Biochemist: The target is an ArsR/SmtB family metalloregulator, a transcription factor from Pseudomonadota.

Target sequence: MTDSEALLKDLKIREAATCLKTLAHESRLRVMCALVDGEKNVQELMKVTGASQSNLSQHLAKMRDKGLLEFRREANQIFYSIADRKLLEILTALRTIFCN

Starting minibinder: SNKELIEEIELIIIALAIILIIVAKASGIDNIKELPPEAQAIIRGGAEIWKNASPERKKEIAKEMDDSEEEIDAYWDKVENQ

Structure prediction before any mutation:
Amino acid sequence: MTDSEALLKDLKIREAATCLKTLAHESRLRVMCALVDGEKNVQELMKVTGASQSNLSQHLAKMRDKGLLEFRREANQIFYSIADRKLLEILTALRTIFCN
Amino acid sequence: SNKELIEEIELIIIALAIILIIVAKASGIDNIKELPPEAQAIIRGGAEIWKNASPERKKEIAKEMDDSEEEIDAYWDKVENQ
Repeated sequence: MTDSEALLKDLKIREAATCLKTLAHESRLRVMCALVDGEKNVQELMKVTGASQSNLSQHLAKMRDKGLLEFRREANQIFYSIADRKLLEILTALRTIFCN
Repeated sequence: SNKELIEEIELIIIALAIILIIVAKASGIDNIKELPPEAQAIIRGGAEIWKNASPERKKEIAKEMDDSEEEIDAYWDKVENQ
């Protein structure tokens, strides 16, 4: 294994660990699952997840800081979406394996 | 170092186990024996790593998971009763 290949594997392990550690929480996983179908603003996320605005804002900020979510502003609203296509594929697979 | 890598792999296994438990619960699956064998192995492996972790290591894991030790403990209840 070359030094370049060893470095790339180490970076992928760290990225996977960061993602999985953040998702391994019922409230945070529920928010991420709600975003699989597309972006949502805070009010839509509150409705779908049942979370309070304060609780939801804490989770959104945390997941954004870890690079799991991105956002855009439109007028006075903030719309959140999943930042990474691979993360979207993982969440979709989880729903497919365990739904129905 | 090898210790740091081993500890990171342990965190990944625990995290995967918790995700699988949460998704199974959300899907109405009450018995982990209904899951694919690979999912059962990950869940049992995560529970064993957590159970065997020192008190100091459990505090470290909970901090890394941004969670409490009590909430993490609660995920394993179905595993211990089977």

Structural biologist: Every structure and outcome here is a computed prediction, untested by experiment.

Biochemist: The starting binder is the reference for the first step. Tell me whether its p.Ile22Gln + p.Glu71Tyr variant gains or loses predicted affinity.

Structural biologist: It loses a great deal. In the reference, binder Ile22 in helix 1 rests against target His25, Glu26 and Leu29, while binder Glu71 in helix 4 only grazes that histidine. The variant cannot be placed reliably, so either edit could be responsible.

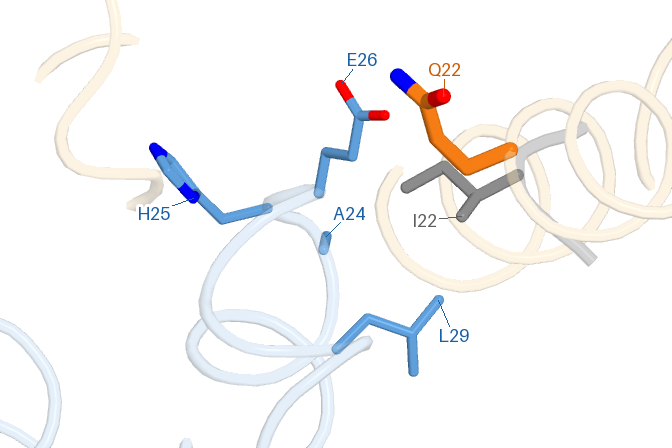
Close-up of p.Ile22Gln with target His25, Glu26 and Leu29, showing the old side chain in gray, the new one in orange and target residues in blue. These views use one predicted model apiece and draw its polar contacts as dashes; the text follows the consensus of the predictions, so the two can differ.

Biochemist: What does p.Ile18Phe + p.Glu64Arg do to the modelled strength of the complex?

Structural biologist: Weakens it greatly, leaving no trustworthy binding arrangement. Binder Ile18 normally touches target Ala24, and binder Glu64 in helix 3 forms a salt bridge with target Lys21. Arginine might repel that lysine, or phenylalanine might crowd the alanine.

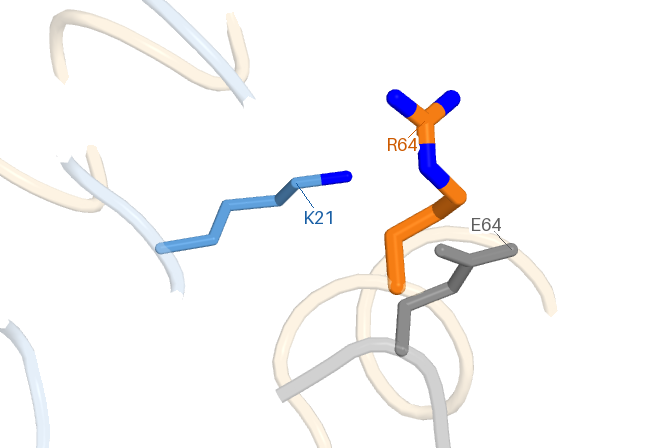
The p.Glu64Arg edit beside target Lys21.

Biochemist: Verdict on p.Ile22Arg?

Structural biologist: Strongly detrimental in the prediction, and the binder's position becomes uncertain. Target Glu26 might seem a natural partner for arginine, but the isoleucine also covers target Leu29, and a long, charged side chain is probably a poor substitute there.

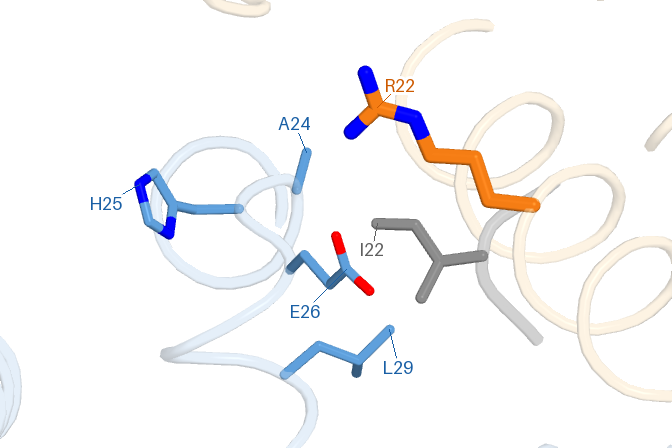
The p.Ile22Arg edit near target His25, Glu26 and Leu29.

Biochemist: Does p.Ile22Gln + p.Glu71His gain or lose predicted affinity?

Structural biologist: It loses affinity. Binder His71 settles against target His25, but binder Gln22 keeps only target Glu26, letting go of His25 and Leu29. Lost hydrophobic packing is a plausible cause, though the edits aren't separated.

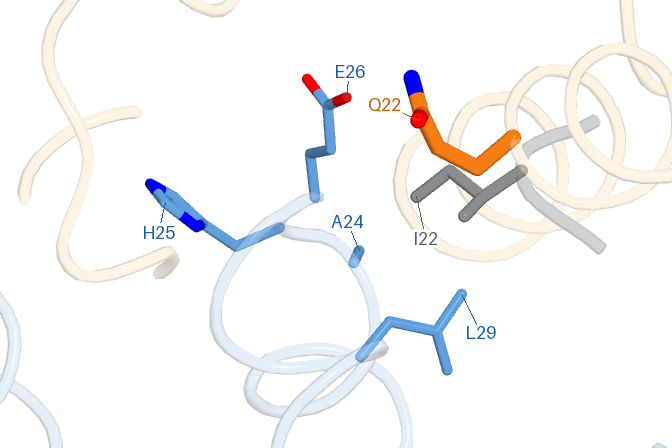
The p.Ile22Gln edit with target Ala24, His25, Glu26 and Leu29.

Biochemist: What does p.Glu8Trp + p.Ala15Met do to the modelled complex?

Structural biologist: Weakens it severely. Binder Glu8 and Ala15, both in helix 1, ordinarily lie against target Ala17 and Leu20 respectively. Both replacements are larger and may hold the helices apart, but there is no dependable model of the pair to confirm it.

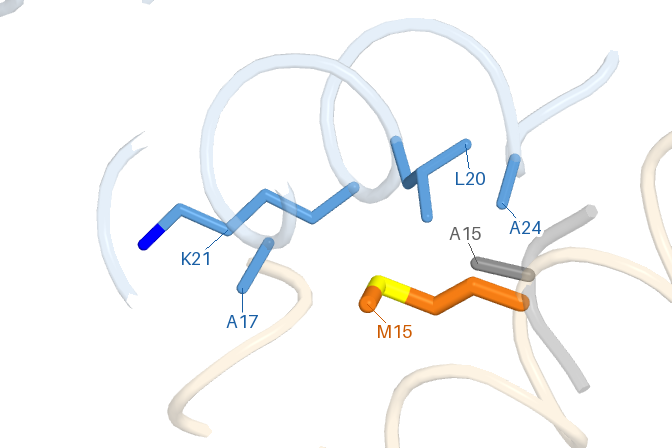
The p.Ala15Met edit among target Ala17, Leu20, Lys21 and Ala24.

Biochemist: Your verdict on p.Glu64Asp?

Structural biologist: Predicted to be neutral. The shorter acid still touches target Lys21 but no longer forms the salt bridge. That exposed charge pair apparently contributes little, at least while a negative charge stays nearby. The reference stands.

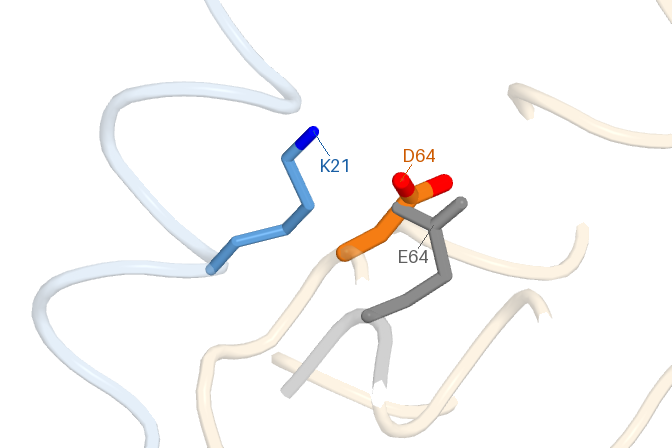
The p.Glu64Asp edit next to target Lys21.

Biochemist: Tell me whether p.Val23Thr gains or loses computed affinity.

Structural biologist: Neither, so it isn't kept. Binder Val23 in helix 1 leans on target Phe98, and threonine does likewise. Their branched shapes are similar, which probably explains why the hydroxyl is tolerated.

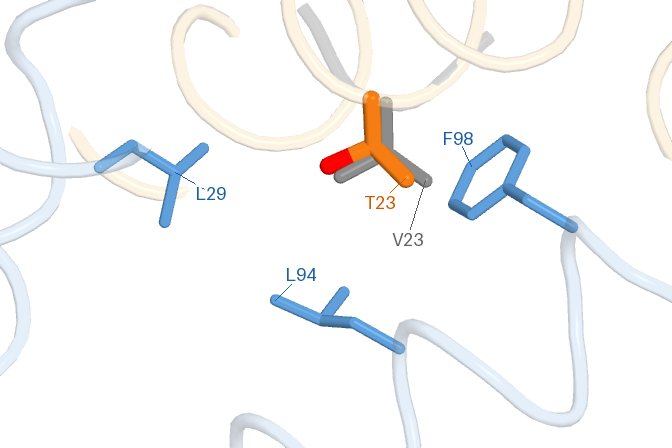
The p.Val23Thr edit with target Leu29, Leu94 and Phe98.

Biochemist: What does p.Val23Met + p.Met65Phe do to the predicted strength of the complex?

Structural biologist: Strengthens it, and this becomes the reference. Where valine reaches only target Phe98, binder Met23 extends to Leu29, Cys33 and Leu94 as well. Binder Phe65 in helix 3 retains the contact with target Lys21 and the backbone hydrogen bond to Arg28, and adds Ala24. Both edits seem to cover more nonpolar surface, so neither gets sole credit.

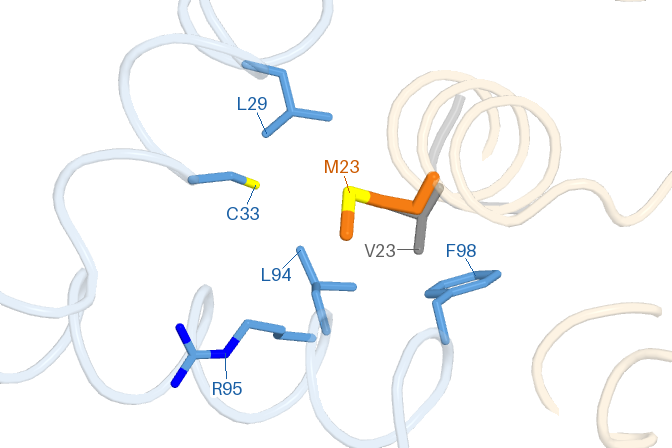
The p.Val23Met edit among target Leu29, Cys33, Leu94 and Phe98.

Biochemist: Verdict on p.Ile22Asn?

Structural biologist: Detrimental, by the prediction. Asparagine keeps target Glu26 but gives up His25 and Leu29, and binder Leu11 slips off target Lys21. This lone edit supports the idea that binder position 22 needs a hydrophobic side chain.

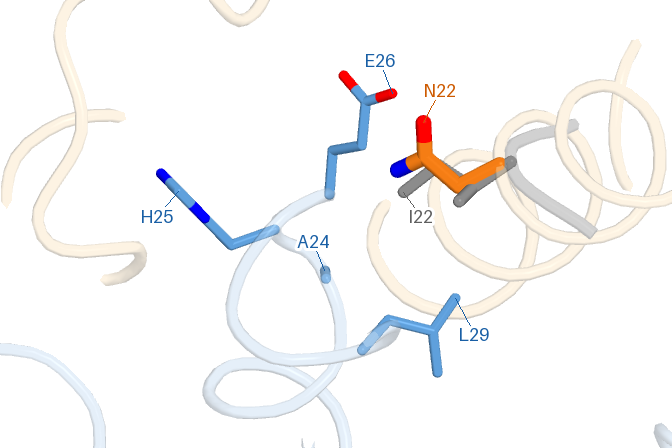
The p.Ile22Asn edit facing target His25, Glu26 and Leu29.

Biochemist: Does p.Leu35Phe gain or lose predicted affinity?

Structural biologist: Neither, and the reference stays. Leu35, in a binder loop, touches target Phe98, whereas phenylalanine finds no lasting partner on the target. That contact looks dispensable.

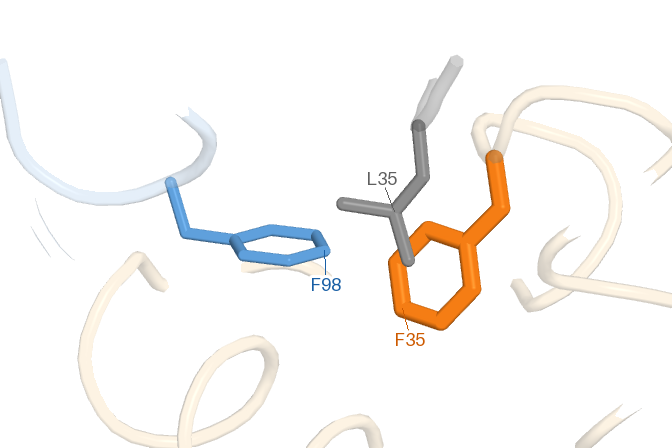
The p.Leu35Phe edit with target Phe98.

Biochemist: What does p.Met23Asp + p.Glu64Gln do to the modelled complex?

Structural biologist: Weakens it. Binder Asp23 abandons the hydrophobic patch around target Leu29, Leu94 and Phe98 for a salt bridge with Arg95. Binder Ser27 loses its hydrogen bond to the target's Phe98 backbone, and binder Gln64 trades the salt bridge with target Lys21 for a hydrogen bond. Since p.Glu64Asp gives up that bridge harmlessly, I suspect the lost methionine packing more.

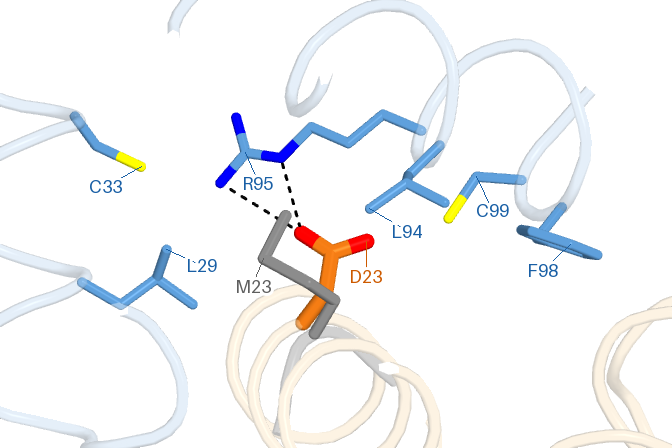
The p.Met23Asp edit near target Leu29, Leu94, Arg95 and Phe98.

Biochemist: And the verdict on p.Asp66Glu?

Structural biologist: Predicted to be beneficial, making it the new reference. In the loop after helix 3, binder Asp66 pairs with target Lys62. The longer glutamate forms salt bridges with both Lys62 and Lys66 of the target. That reach may help here, even though binder Phe65 loses its backbone hydrogen bond to target Arg28.

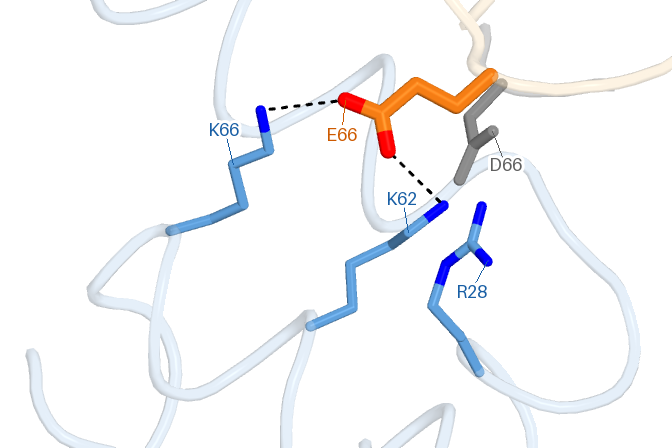
The p.Asp66Glu edit with target Arg28, Lys62 and Lys66.

Biochemist: Tell me whether p.Leu5Lys + p.Ile22Arg gains or loses computed affinity.

Structural biologist: It loses heavily, with no convincing placement on the target. Charged side chains replace binder Leu5, which sits on target Ile13, and Ile22, which covers target Leu29. Since p.Ile22Arg alone does comparable damage to the starting design, this says little about the lysine.

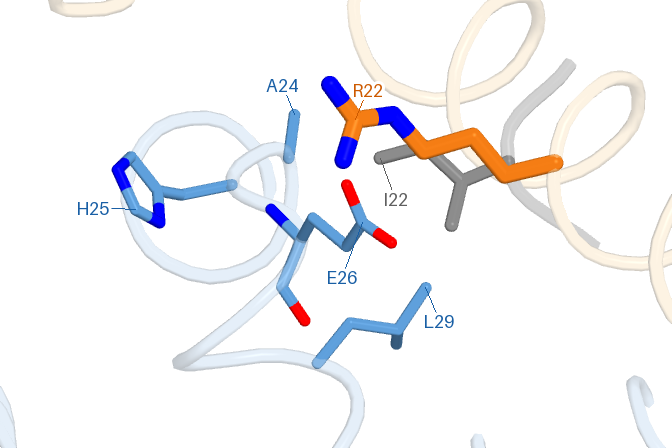
The p.Ile22Arg edit alongside target His25, Glu26 and Leu29.

Biochemist: What does p.Leu16Ser + p.Leu20Pro do to predicted binding strength?

Structural biologist: Weakens it sharply. Binder Ser16 scarcely reaches target Leu20, which the leucine rests against. Binder Pro20 still meets target Phe98, and new contacts appear, including binder Ile19 with target Leu94. But proline lacks the backbone hydrogen that a helix needs, so strain in helix 1, lost packing, or both may outweigh those additions.

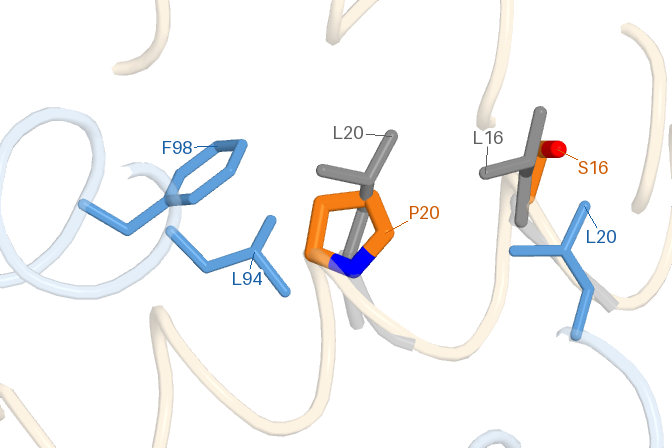
The p.Leu16Ser and p.Leu20Pro edits with target Leu20, Leu94 and Phe98.

Biochemist: Verdict on p.Glu8Leu + p.Leu11Glu?

Structural biologist: Beneficial in the prediction, and both edits enter the reference. Binder Glu8 by now only brushes target Ile13, Arg14 and Ala17, while leucine nestles against them. Binder Glu11 keeps the leucine's contact with target Lys21 and adds a salt bridge. Each side chain seems better matched to its surroundings, though their shares are unknown.

Elsewhere, binder Phe65 and Glu66 gain backbone hydrogen bonds to target Arg28, and binder Asp67 meets target His25. Binder Leu5 and Ile12 give up some packing.

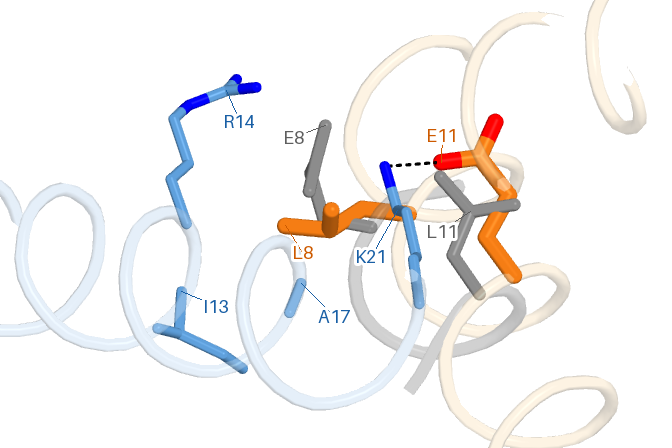
The p.Glu8Leu and p.Leu11Glu edits with target Ile13, Arg14, Ala17 and Lys21.

Biochemist: Does p.Ser27Phe + p.Phe65Tyr gain or lose predicted affinity?

Structural biologist: It loses affinity. Binder Phe27 lies against target Phe98 and Cys99 but cannot make serine's hydrogen bond to the Phe98 backbone. Binder Tyr65 keeps target Lys21 and Ala24, yet loses the backbone bond to Arg28. Packing shifts along helix 1, and binder Lys25 loses its salt bridge with target Glu26. The new packing apparently fails to repay the lost polar interactions, and either edit could be to blame.

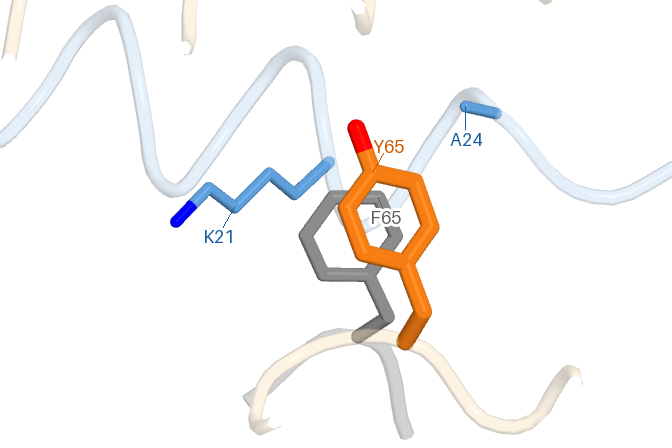
The p.Phe65Tyr edit beside target Lys21 and Ala24.

Biochemist: What does p.Glu66Asp do to the modelled strength of the complex?

Structural biologist: Nothing notable, so glutamate stays. Aspartate keeps the backbone bond to target Arg28, and the salt bridge moves from target Lys66 to Lys62. In this reference either acid bridges to just one of those lysines, which may be why reversing the earlier edit costs so little. Glutamate's advantage seems to depend on context.

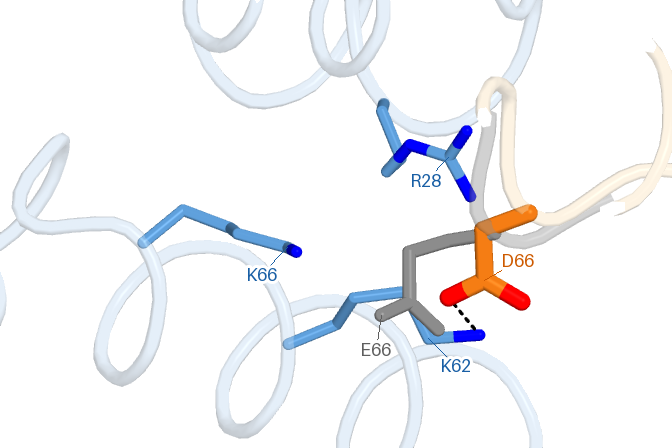
The p.Glu66Asp edit near target Arg28, Lys62 and Lys66.

Biochemist: Your verdict on p.Glu4Asp?

Structural biologist: Neutral as predicted affinity goes, and not adopted. Binder Glu4, near the start of helix 1, forms a salt bridge with target Arg14, while aspartate makes no persistent target contact. Binder Ile19 picks up target Leu29. Either that compensates, or the peripheral bridge matters little.

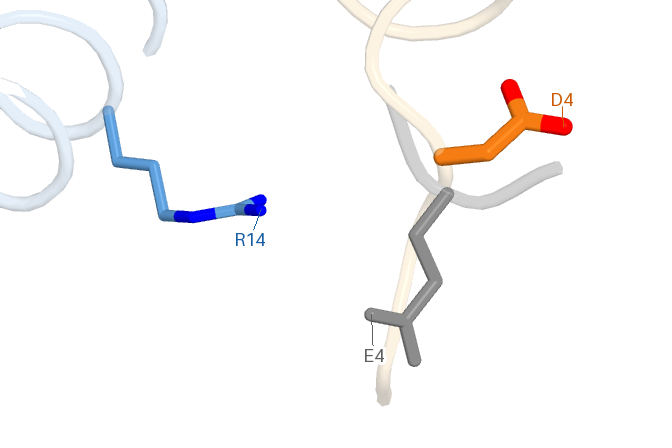
The p.Glu4Asp edit with target Arg14.

Biochemist: Tell me whether p.Leu16Trp + p.Ile18Val gains or loses predicted affinity.

Structural biologist: Neither, so the reference is unchanged. Binder Trp16 keeps target Leu20 and also reaches Leu94, binder Val18 still touches target Ala24, and binder Ile12 loses target Ile13. Both edited positions stay hydrophobic, and small gains and losses may cancel.

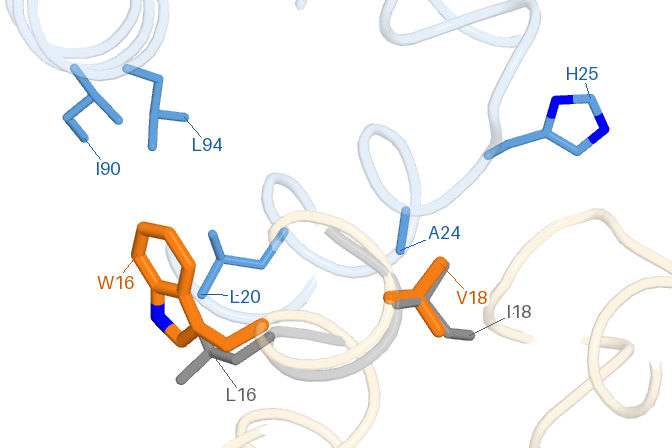
The p.Leu16Trp and p.Ile18Val edits with target Leu20, Ala24 and Leu94.

Biochemist: Which design comes out best overall?

Structural biologist: The one carrying p.Glu8Leu + p.Leu11Glu + p.Val23Met + p.Met65Phe + p.Asp66Glu. It is predicted to bind far better than the start, with a confidently modelled interface.

Final sequence: SNKELIELIEEIIIALAIILIIMAKASGIDNIKELPPEAQAIIRGGAEIWKNASPERKKEIAKEFEDSEEEIDAYWDKVENQ

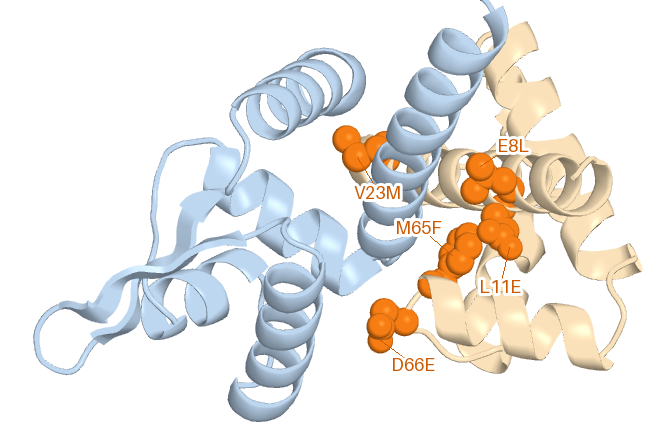
The whole final complex, with the target pale blue, the binder pale orange and side chains that differ from the start as orange spheres.

Biochemist: So what does this target want from a binder?

Structural biologist: The predictions favor a continuous hydrophobic face on helix 1. Binder Leu8, Ile12, Ala15, Leu16, Ile18 and Ile19 follow the target from Ile13 to Ala24. Binder Ile22 covers target His25, Glu26 and Leu29, and every replacement tried there fares worse. A long, nonpolar Met23 reaches target Leu29, Leu94 and Phe98, and binder Phe65 lies over target Lys21 and Ala24, although those two edits are only seen to help together.

Around that face, they favor acids at binder positions 11 and 64 for target Lys21, and at 66 for target Lys62 or Lys66. Acid length often matters little. The best design also keeps binder Ser27 bonded to the target's Phe98 backbone, and the binder backbone at 65 and 66 bonded to target Arg28.

They argue against polar or charged side chains at binder position 22. Paired edits add more tentative warnings about binder changes: an acid at 23, serine at 16 with proline at 20, extra bulk at both 8 and 15, phenylalanine at 18 with arginine at 64, and phenylalanine at 27 with tyrosine at 65.